The target is the small subunit of assimilatory nitrite reductase (NAD(P)H) from Pseudomonadota.

Target sequence: MKDWTAVCSLDELPRLGARRVARARGMPVALFRTGDDRVFALLDRCPHKGGPLSQGIVYGDGVACPLHNQTISLADGHARAPDEGCTPTFACKLEDGRVWLDAEELAAKALDLQAPVAGPCAKAQA

Starting nanobody, numbered sequentially along the chain: QVQLVESGGGSVQAGGSLRLSCAASGNTSILYTMGWFRQAPGKEREGVAALRIRDGSTYYADSVKGRFTVSLDNAKNTVYLQMNSLKPEDTALYYCAAKRVYIEGTELRAEFYNYWGQGTQVTVSA

A model of the two together, with the target as the first chain:
């Protein structure tokens, strides 16, 4: 059974924008809302120099990194070609007007990403 | 799991003071924010005070600013609420709560707290 934690209401998440979600361990999670009210969550770190994706420009299904204007796909965290790199994603859902994050991922996912993470993305293993 | 146990409630005359305690146990390393909420009969539960564990930042409802102080003893995993200059309208069941994330503006929003104590009664007589 997946353990979900409510983090904010949809109304508190700006359309075509983001909110930063701090957690006890690890870097913050950036929570995004698209123009058509889909929600996505990525580690709040651009794959190149670690700029905060929560301060990037959201358009379509992506966010442009504030430091180097690279676009990262919100659905999978991958930089769009010709750029390389990826940012970890966090499971996220909209239910009952509230945005929920996976509590196990908040506790355990991407805790050790202290160094630059640019480079080719690898597929998730099973 | 996280368990929260409140103590320190009781009866006091207006103008008096009480100190509430909330001892946290279990997997407390996942917690980011602890808070105090209260519910008077016939009213909705309202946020009173909150504290970020990481840096000790505090937040207060306007109705208690200058009278109540929230603090943390990290060694005991215990949060305190010092209530001074108590008024009859402070009469309520007081709850300790905790959550694993922090988003600006949600500090006193009960719907985003994951763990709750059983409550301790505070009664302030005229």
């Amino acid at each position: 059974m997946k353990d979900w934690t409510a983090v904010c209401s949809l109304d508190e998440l700006p359309r075509l924008g983001a909110r930063r979600v701090a957690r006890a361990r690890g870097m913050p999670v950036a929570l995004f809302r698209t123009g058509d009210d889909r929600v996505f969550a990525l580690l709040d770190r651009c794959p190149h120099k670690g700029g905060p994706l929560s301060q990037g420009i959201v358009y379509g299904d992506g966010v442009a990194c504030p430091l180097h204007n690279q676009t990262i796909s919100l659905a999978d965290g991958h930089a769009r070609a010709p750029d390389e790199g990826c940012t970890p994603t966090f499971a996220c859902k909209l239910e009952d007007g509230r945005v929920w994050l996976d509590a196990e991922e908040l506790a355990a996912k991407a805790l050790d990403l202290q160094a630059p993470v640019a480079g080719p993305c690898a597929k998730a293993q099973a | 799991q996280v368990q929260l146990v409140e103590s320190g409630g009781g009866s006091v005359q207006a103008g008096g003071s009480l100190r509430l305690s909330c001892a946290a146990s279990g997997n407390t390393s996942i917690l980011y924010t602890m808070g105090w909420f209260r519910q008077a009969p016939g009213k909705e539960r309202e946020g009173v005070a909150a504290l970020r564990i990481r840096d000790g930042s505090t937040y207060y409802a306007d109705s208690v600013k200058g009278r109540f102080t929230v603090s943390l003893d990290n060694a005991k995993n215990t949060v305190y609420l010092q209530m001074n200059s108590l008024k009859p309208e402070d009469t309520a069941l007081y709850y300790c709560a905790a959550k694993r994330v922090y988003i600006e503006g949600t500090e006193l929003r009960a719907e985003f707290y994951n763990y709750w104590g059983q409550g301790t009664q505070v009664t302030v007589s005229a």

All structures and binding changes here are computed predictions, not laboratory measurements.

## Reshaping position 103

What does I103L, in the binder's CDR3, do to the starting design?

Result: The mutant is predicted to bind better and becomes the current lead. Isoleucine lies against the target's V7, C8 and V21, while leucine keeps V7 and C8 and trades V21 for R19. Both are hydrophobic, so the gain probably comes from shape: leucine branches farther from the backbone.

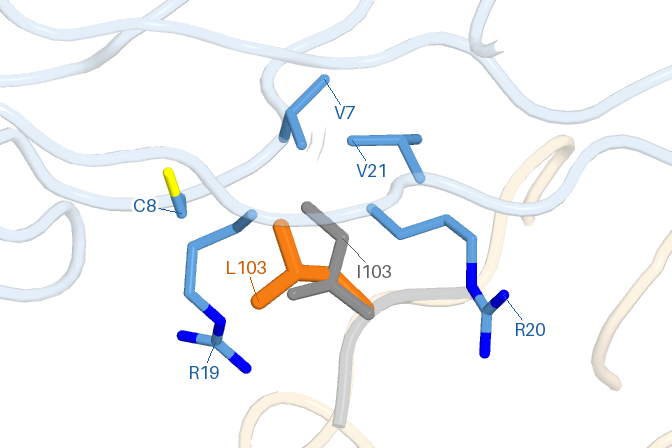
I103L, with the old side chain in gray, the new one in orange and target residues V7, C8 and R19 to V21 in blue. Throughout, dashed lines are the polar contacts of just the one model drawn; the discussion ignores those that don't recur across predictions.

## Tyrosine at 100

How does the current lead respond to R100Y in CDR3?

Result: Predicted binding is about the same, so arginine stays. R100 forms a salt bridge with the target's D3 and a hydrogen bond to the backbone of target A103. Tyrosine gives up both but rests against A103 and T5, which may compensate.

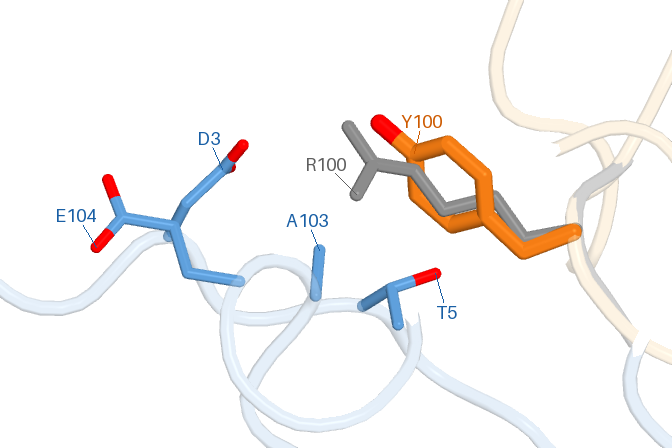
R100Y with target residues D3, T5, A103 and E104.

## A larger ring at 112

What happens when F112W enlarges an aromatic side chain in CDR3?

Result: This mutant is predicted to bind worse and is dropped. Phenylalanine covers the target's A6, V7, C8 and R98, and tryptophan adds S9. The binder's neighboring E111 loses contact with R98, however, so the larger ring may disturb the local fit.

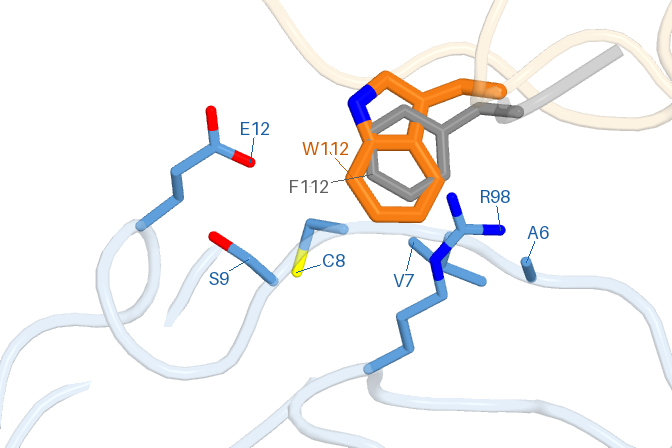
F112W with target residues A6 to S9, E12 and R98.

## The hydroxyl at 32

Does Y32F, which removes a hydroxyl from CDR1, make a difference?

Result: The prediction hardly moves, and tyrosine is kept. Either ring lies against the target's A22, R23 and A24, suggesting that the hydroxyl contributes little.

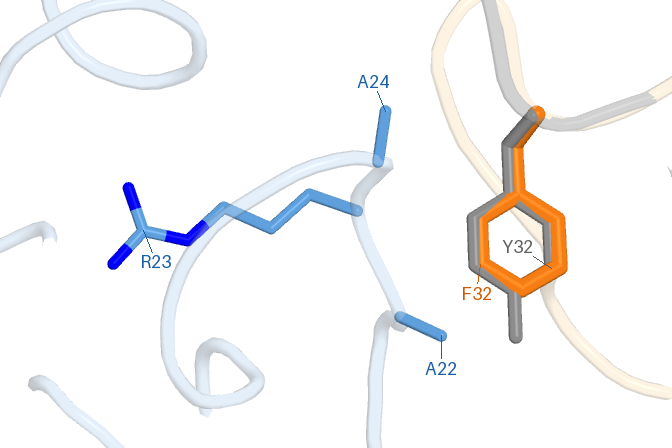
Y32F beside target residues A22, R23 and A24.

## An aliphatic side chain at 112

What if F112I replaces the ring with a branched chain?

Result: The mutant is predicted to bind about as well and is not adopted. Isoleucine still meets the target's A6, V7 and C8 but not R98, which now forms a backbone hydrogen bond with the binder's E111. An aromatic ring appears unnecessary here.

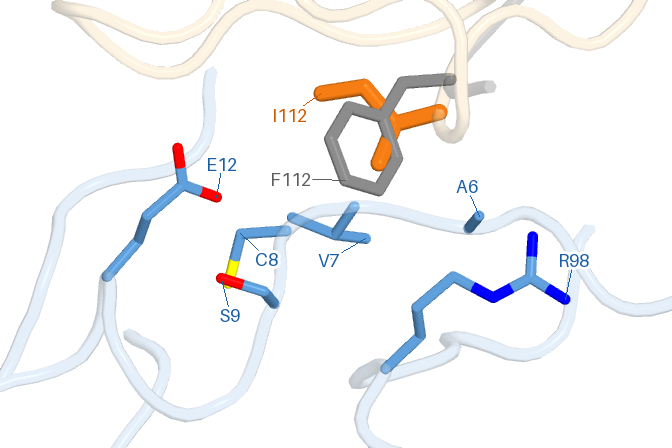
F112I with target residues A6 to S9, E12 and R98.

## A charge at 103

How does L103D, with similar size but a negative charge, compare?

Result: It is predicted to bind far worse, and leucine stays. L103 sits against the target's V7, C8 and R19, whereas the mutant cannot be placed on the target with confidence. There are no new contacts to interpret, but stripping water from a carboxylate beside valine and cysteine is probably costly, even with an arginine nearby.

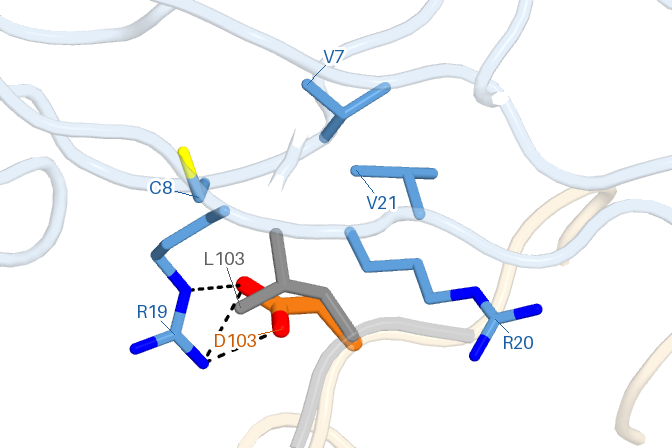
L103D with target residues V7, C8 and R19 to V21.

## An amide at 104

What follows when E104N shortens and neutralizes a CDR3 side chain?

Result: Worse binding is predicted, so glutamate remains. Both residues make a backbone hydrogen bond to the target's R19, and elsewhere the binder's E111 loses its contact with target R98. These contacts do not clearly explain the decline, though a negative charge near R19 may be helpful.

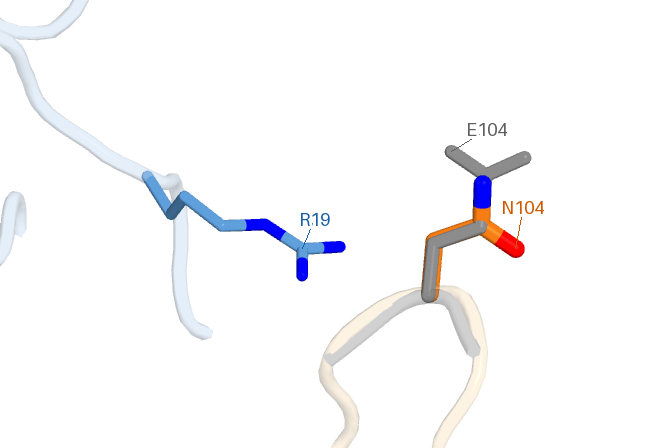
E104N beside target residue R19.

## A small polar residue at 112

What does F112S do by leaving only a short, polar side chain?

Result: Predicted binding holds roughly level, and the current lead is unchanged. Serine only grazes the target's A6, V7 and C8, and loses phenylalanine's contact with R98. Elsewhere the binder's R100 loses its salt bridge, but its T106 reaches target E12 and its E111 forms a backbone hydrogen bond with R98. Such adjustments may explain why this position tolerates shrinking better than growing.

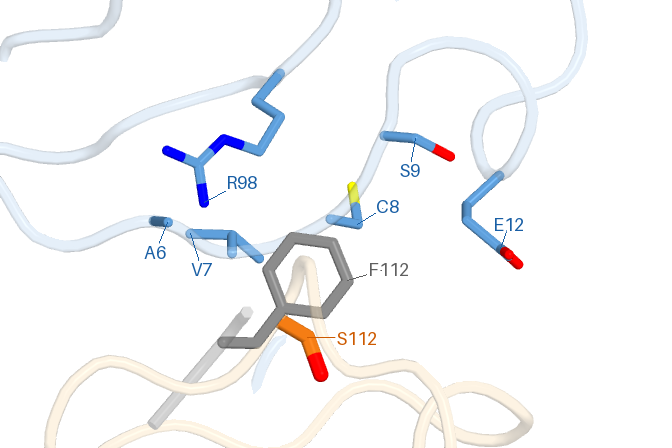
F112S with target residues A6 to S9, E12 and R98.

## Tyrosine at 109

How does R109Y, exchanging a CDR3 charge for a ring, fare?

Result: The mutant is predicted to bind worse and is set aside. R109 forms a salt bridge with E12 in a target helix, while tyrosine finds no stable partner. Losing that charge pair is the likely cause.

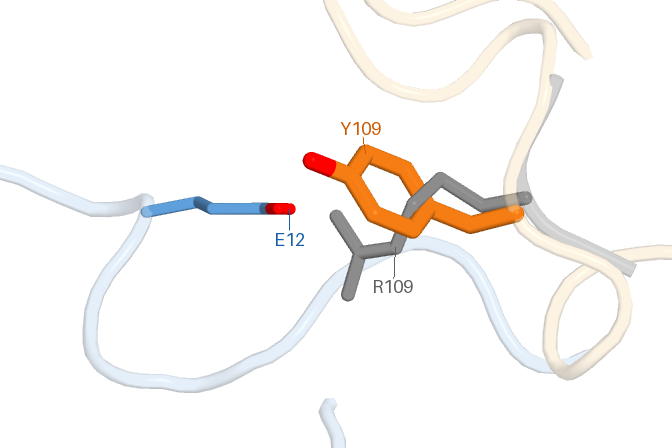
R109Y beside target residue E12.

## Arginine at 99

Does K99R, swapping one positive residue for another in CDR3, matter?

Result: The mutant is predicted to bind better and takes over as the current lead, keeping L103. Lysine has no steady contact with the target, but arginine donates a hydrogen bond to the backbone of V7. Its longer reach and broad guanidinium group probably allow this, outweighing the lost contacts of binder L103 with V7 and binder E111 with R98.

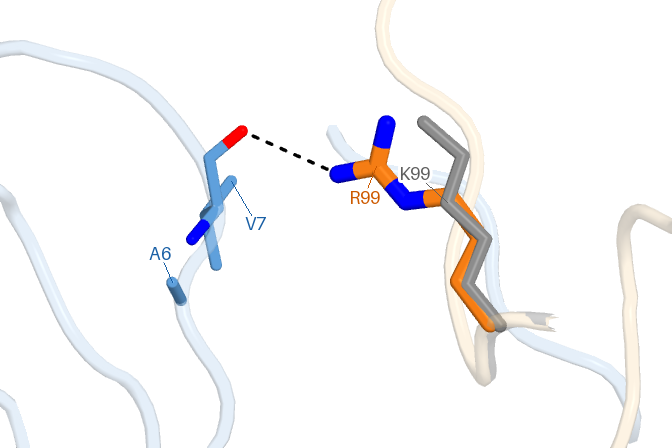
K99R with target residues A6 and V7.

## A charge at 114

What comes of N114D, turning a CDR3 amide into an acid?

Result: Better binding is predicted, and D114 joins R99 and L103 in the current lead. Both asparagine and aspartate hydrogen-bond to the target's T5, but a charged acceptor may do so more strongly. The binder's L103 and E111 also regain their contacts with V7 and R98, while its R100 loses the hydrogen bond to target A103, so the cause is uncertain.

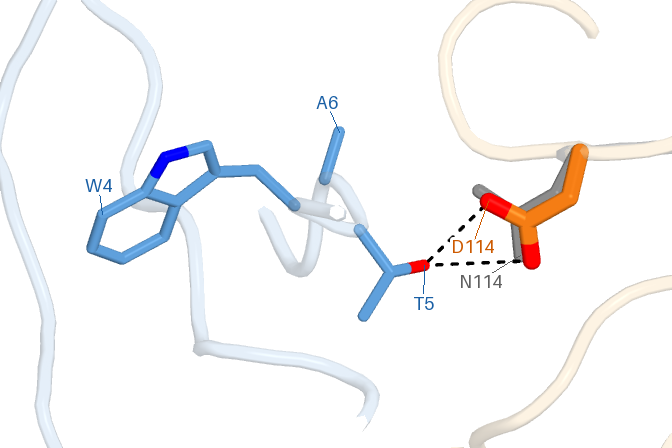
N114D with target residues W4, T5 and A6.

## A hydroxyl at 101

What happens when V101T replaces a CDR3 methyl group with a hydroxyl?

Result: Little change is predicted, and valine stays. Valine touches the target's V21, and threonine touches both V21 and V7, although the binder's L103 slips off V7. Their similar branched shapes probably let either fit.

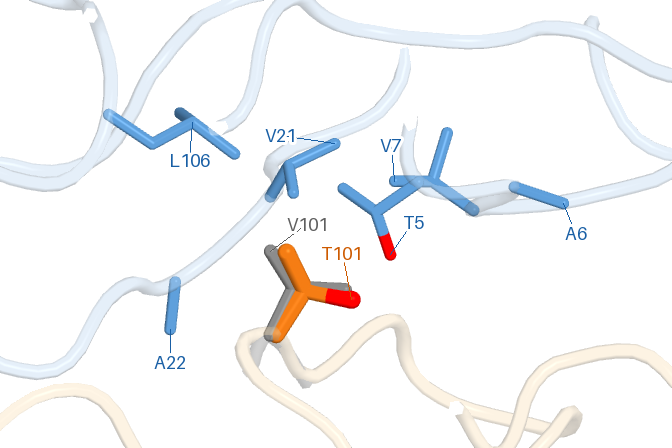
V101T with target residues T5 to V7, V21, A22 and L106.

## A ring at 103

How does the bulkier L103F compare with the current lead?

Result: The two are predicted to bind about equally, so leucine is retained. Phenylalanine keeps the contacts with the target's V7, C8 and R19 and adds L13, R20 and V21. The patch seems to accept a larger hydrophobic group, but wider contact brings no clear predicted gain.

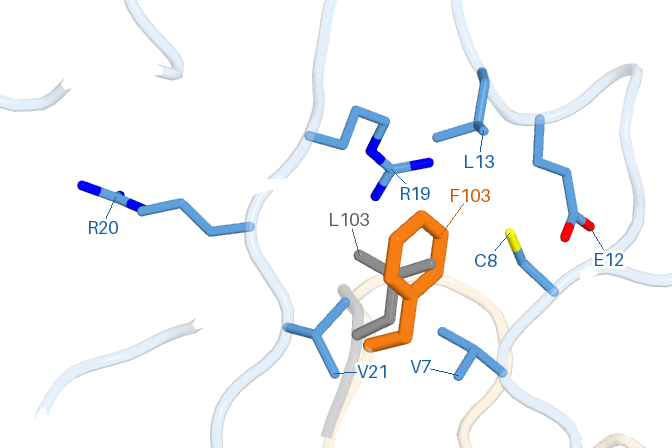
L103F with target residues V7, C8, E12, L13 and R19 to V21.

## Leucine at 100

What is the effect of R100L, which trades a charge for a hydrocarbon?

Result: Predicted binding is essentially unchanged, and the substitution is not kept. Leucine preserves arginine's contact with the target's A103 but loses the salt bridge to D3, while the binder's I30 and D114 reach target M1 and K2. As with tyrosine at this position, the salt bridge appears dispensable.

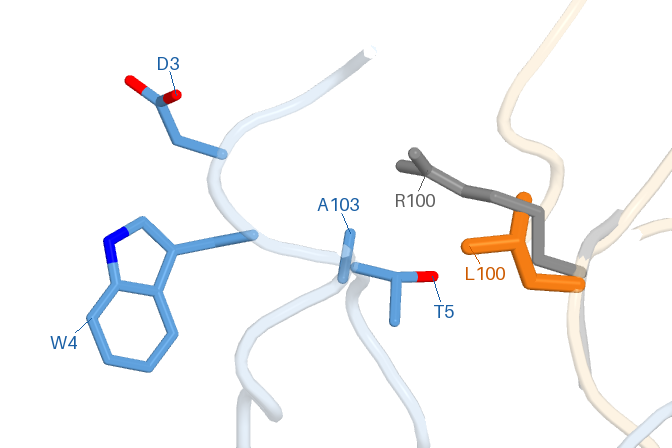
R100L with target residues D3, W4, T5 and A103.

## An acid at 32

What does Y32D do by putting a short, charged side chain in CDR1?

Result: The mutant is predicted to bind much like the current lead, which stands. Tyrosine spans the target's A22, R23 and A24, whereas aspartate touches only R23, and the binder's Y102 now leans on A22. Taken with Y32F, this suggests a permissive position.

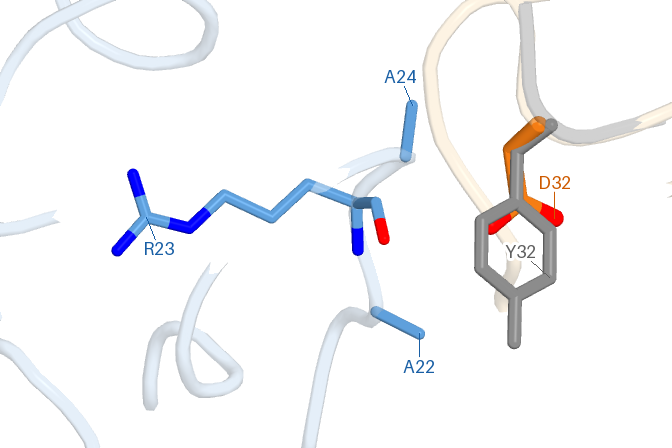
Y32D beside target residues A22, R23 and A24.

## The resulting design

The best design overall carries K99R, I103L and N114D. It is predicted to bind far better than the starting nanobody, and its interface is modelled with confidence.

Final sequence: QVQLVESGGGSVQAGGSLRLSCAASGNTSILYTMGWFRQAPGKEREGVAALRIRDGSTYYADSVKGRFTVSLDNAKNTVYLQMNSLKPEDTALYYCAARRVYLEGTELRAEFYDYWGQGTQVTVSA

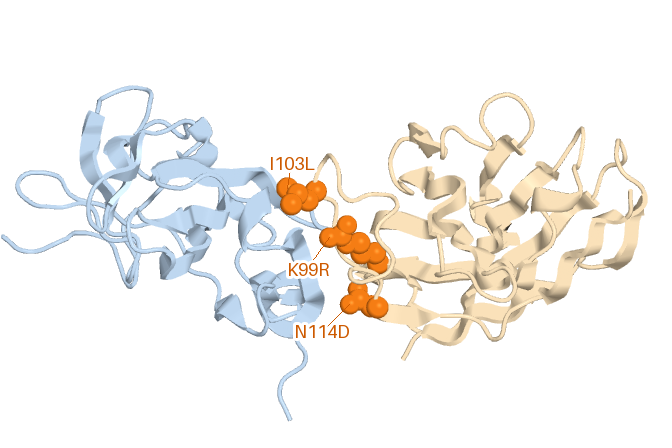
The whole final complex, with the target in pale blue, the binder in pale orange and the side chains that differ from the start as orange spheres.

## What the target wants

The predictions favor a CDR3 that lies along the target's T5 to C8 and R19 to A22 strands. Binder position 103 needs a hydrophobic side chain against V7 and C8, with leucine or phenylalanine doing equally well. Polar contacts surround it: arginine at 99 for the V7 backbone, aspartate at 114 for T5 and arginine at 109 for E12. Binder Y102 and E104 add backbone hydrogen bonds to A22 and R19, and glutamate is preferred to asparagine at 104.

Binder positions 32, 100 and 101 tolerate the substitutions tried, and 112 accepts smaller residues. The predictions argue against tryptophan at 112, against giving up the charge at 104 or 109 and, most strongly, against aspartate at 103.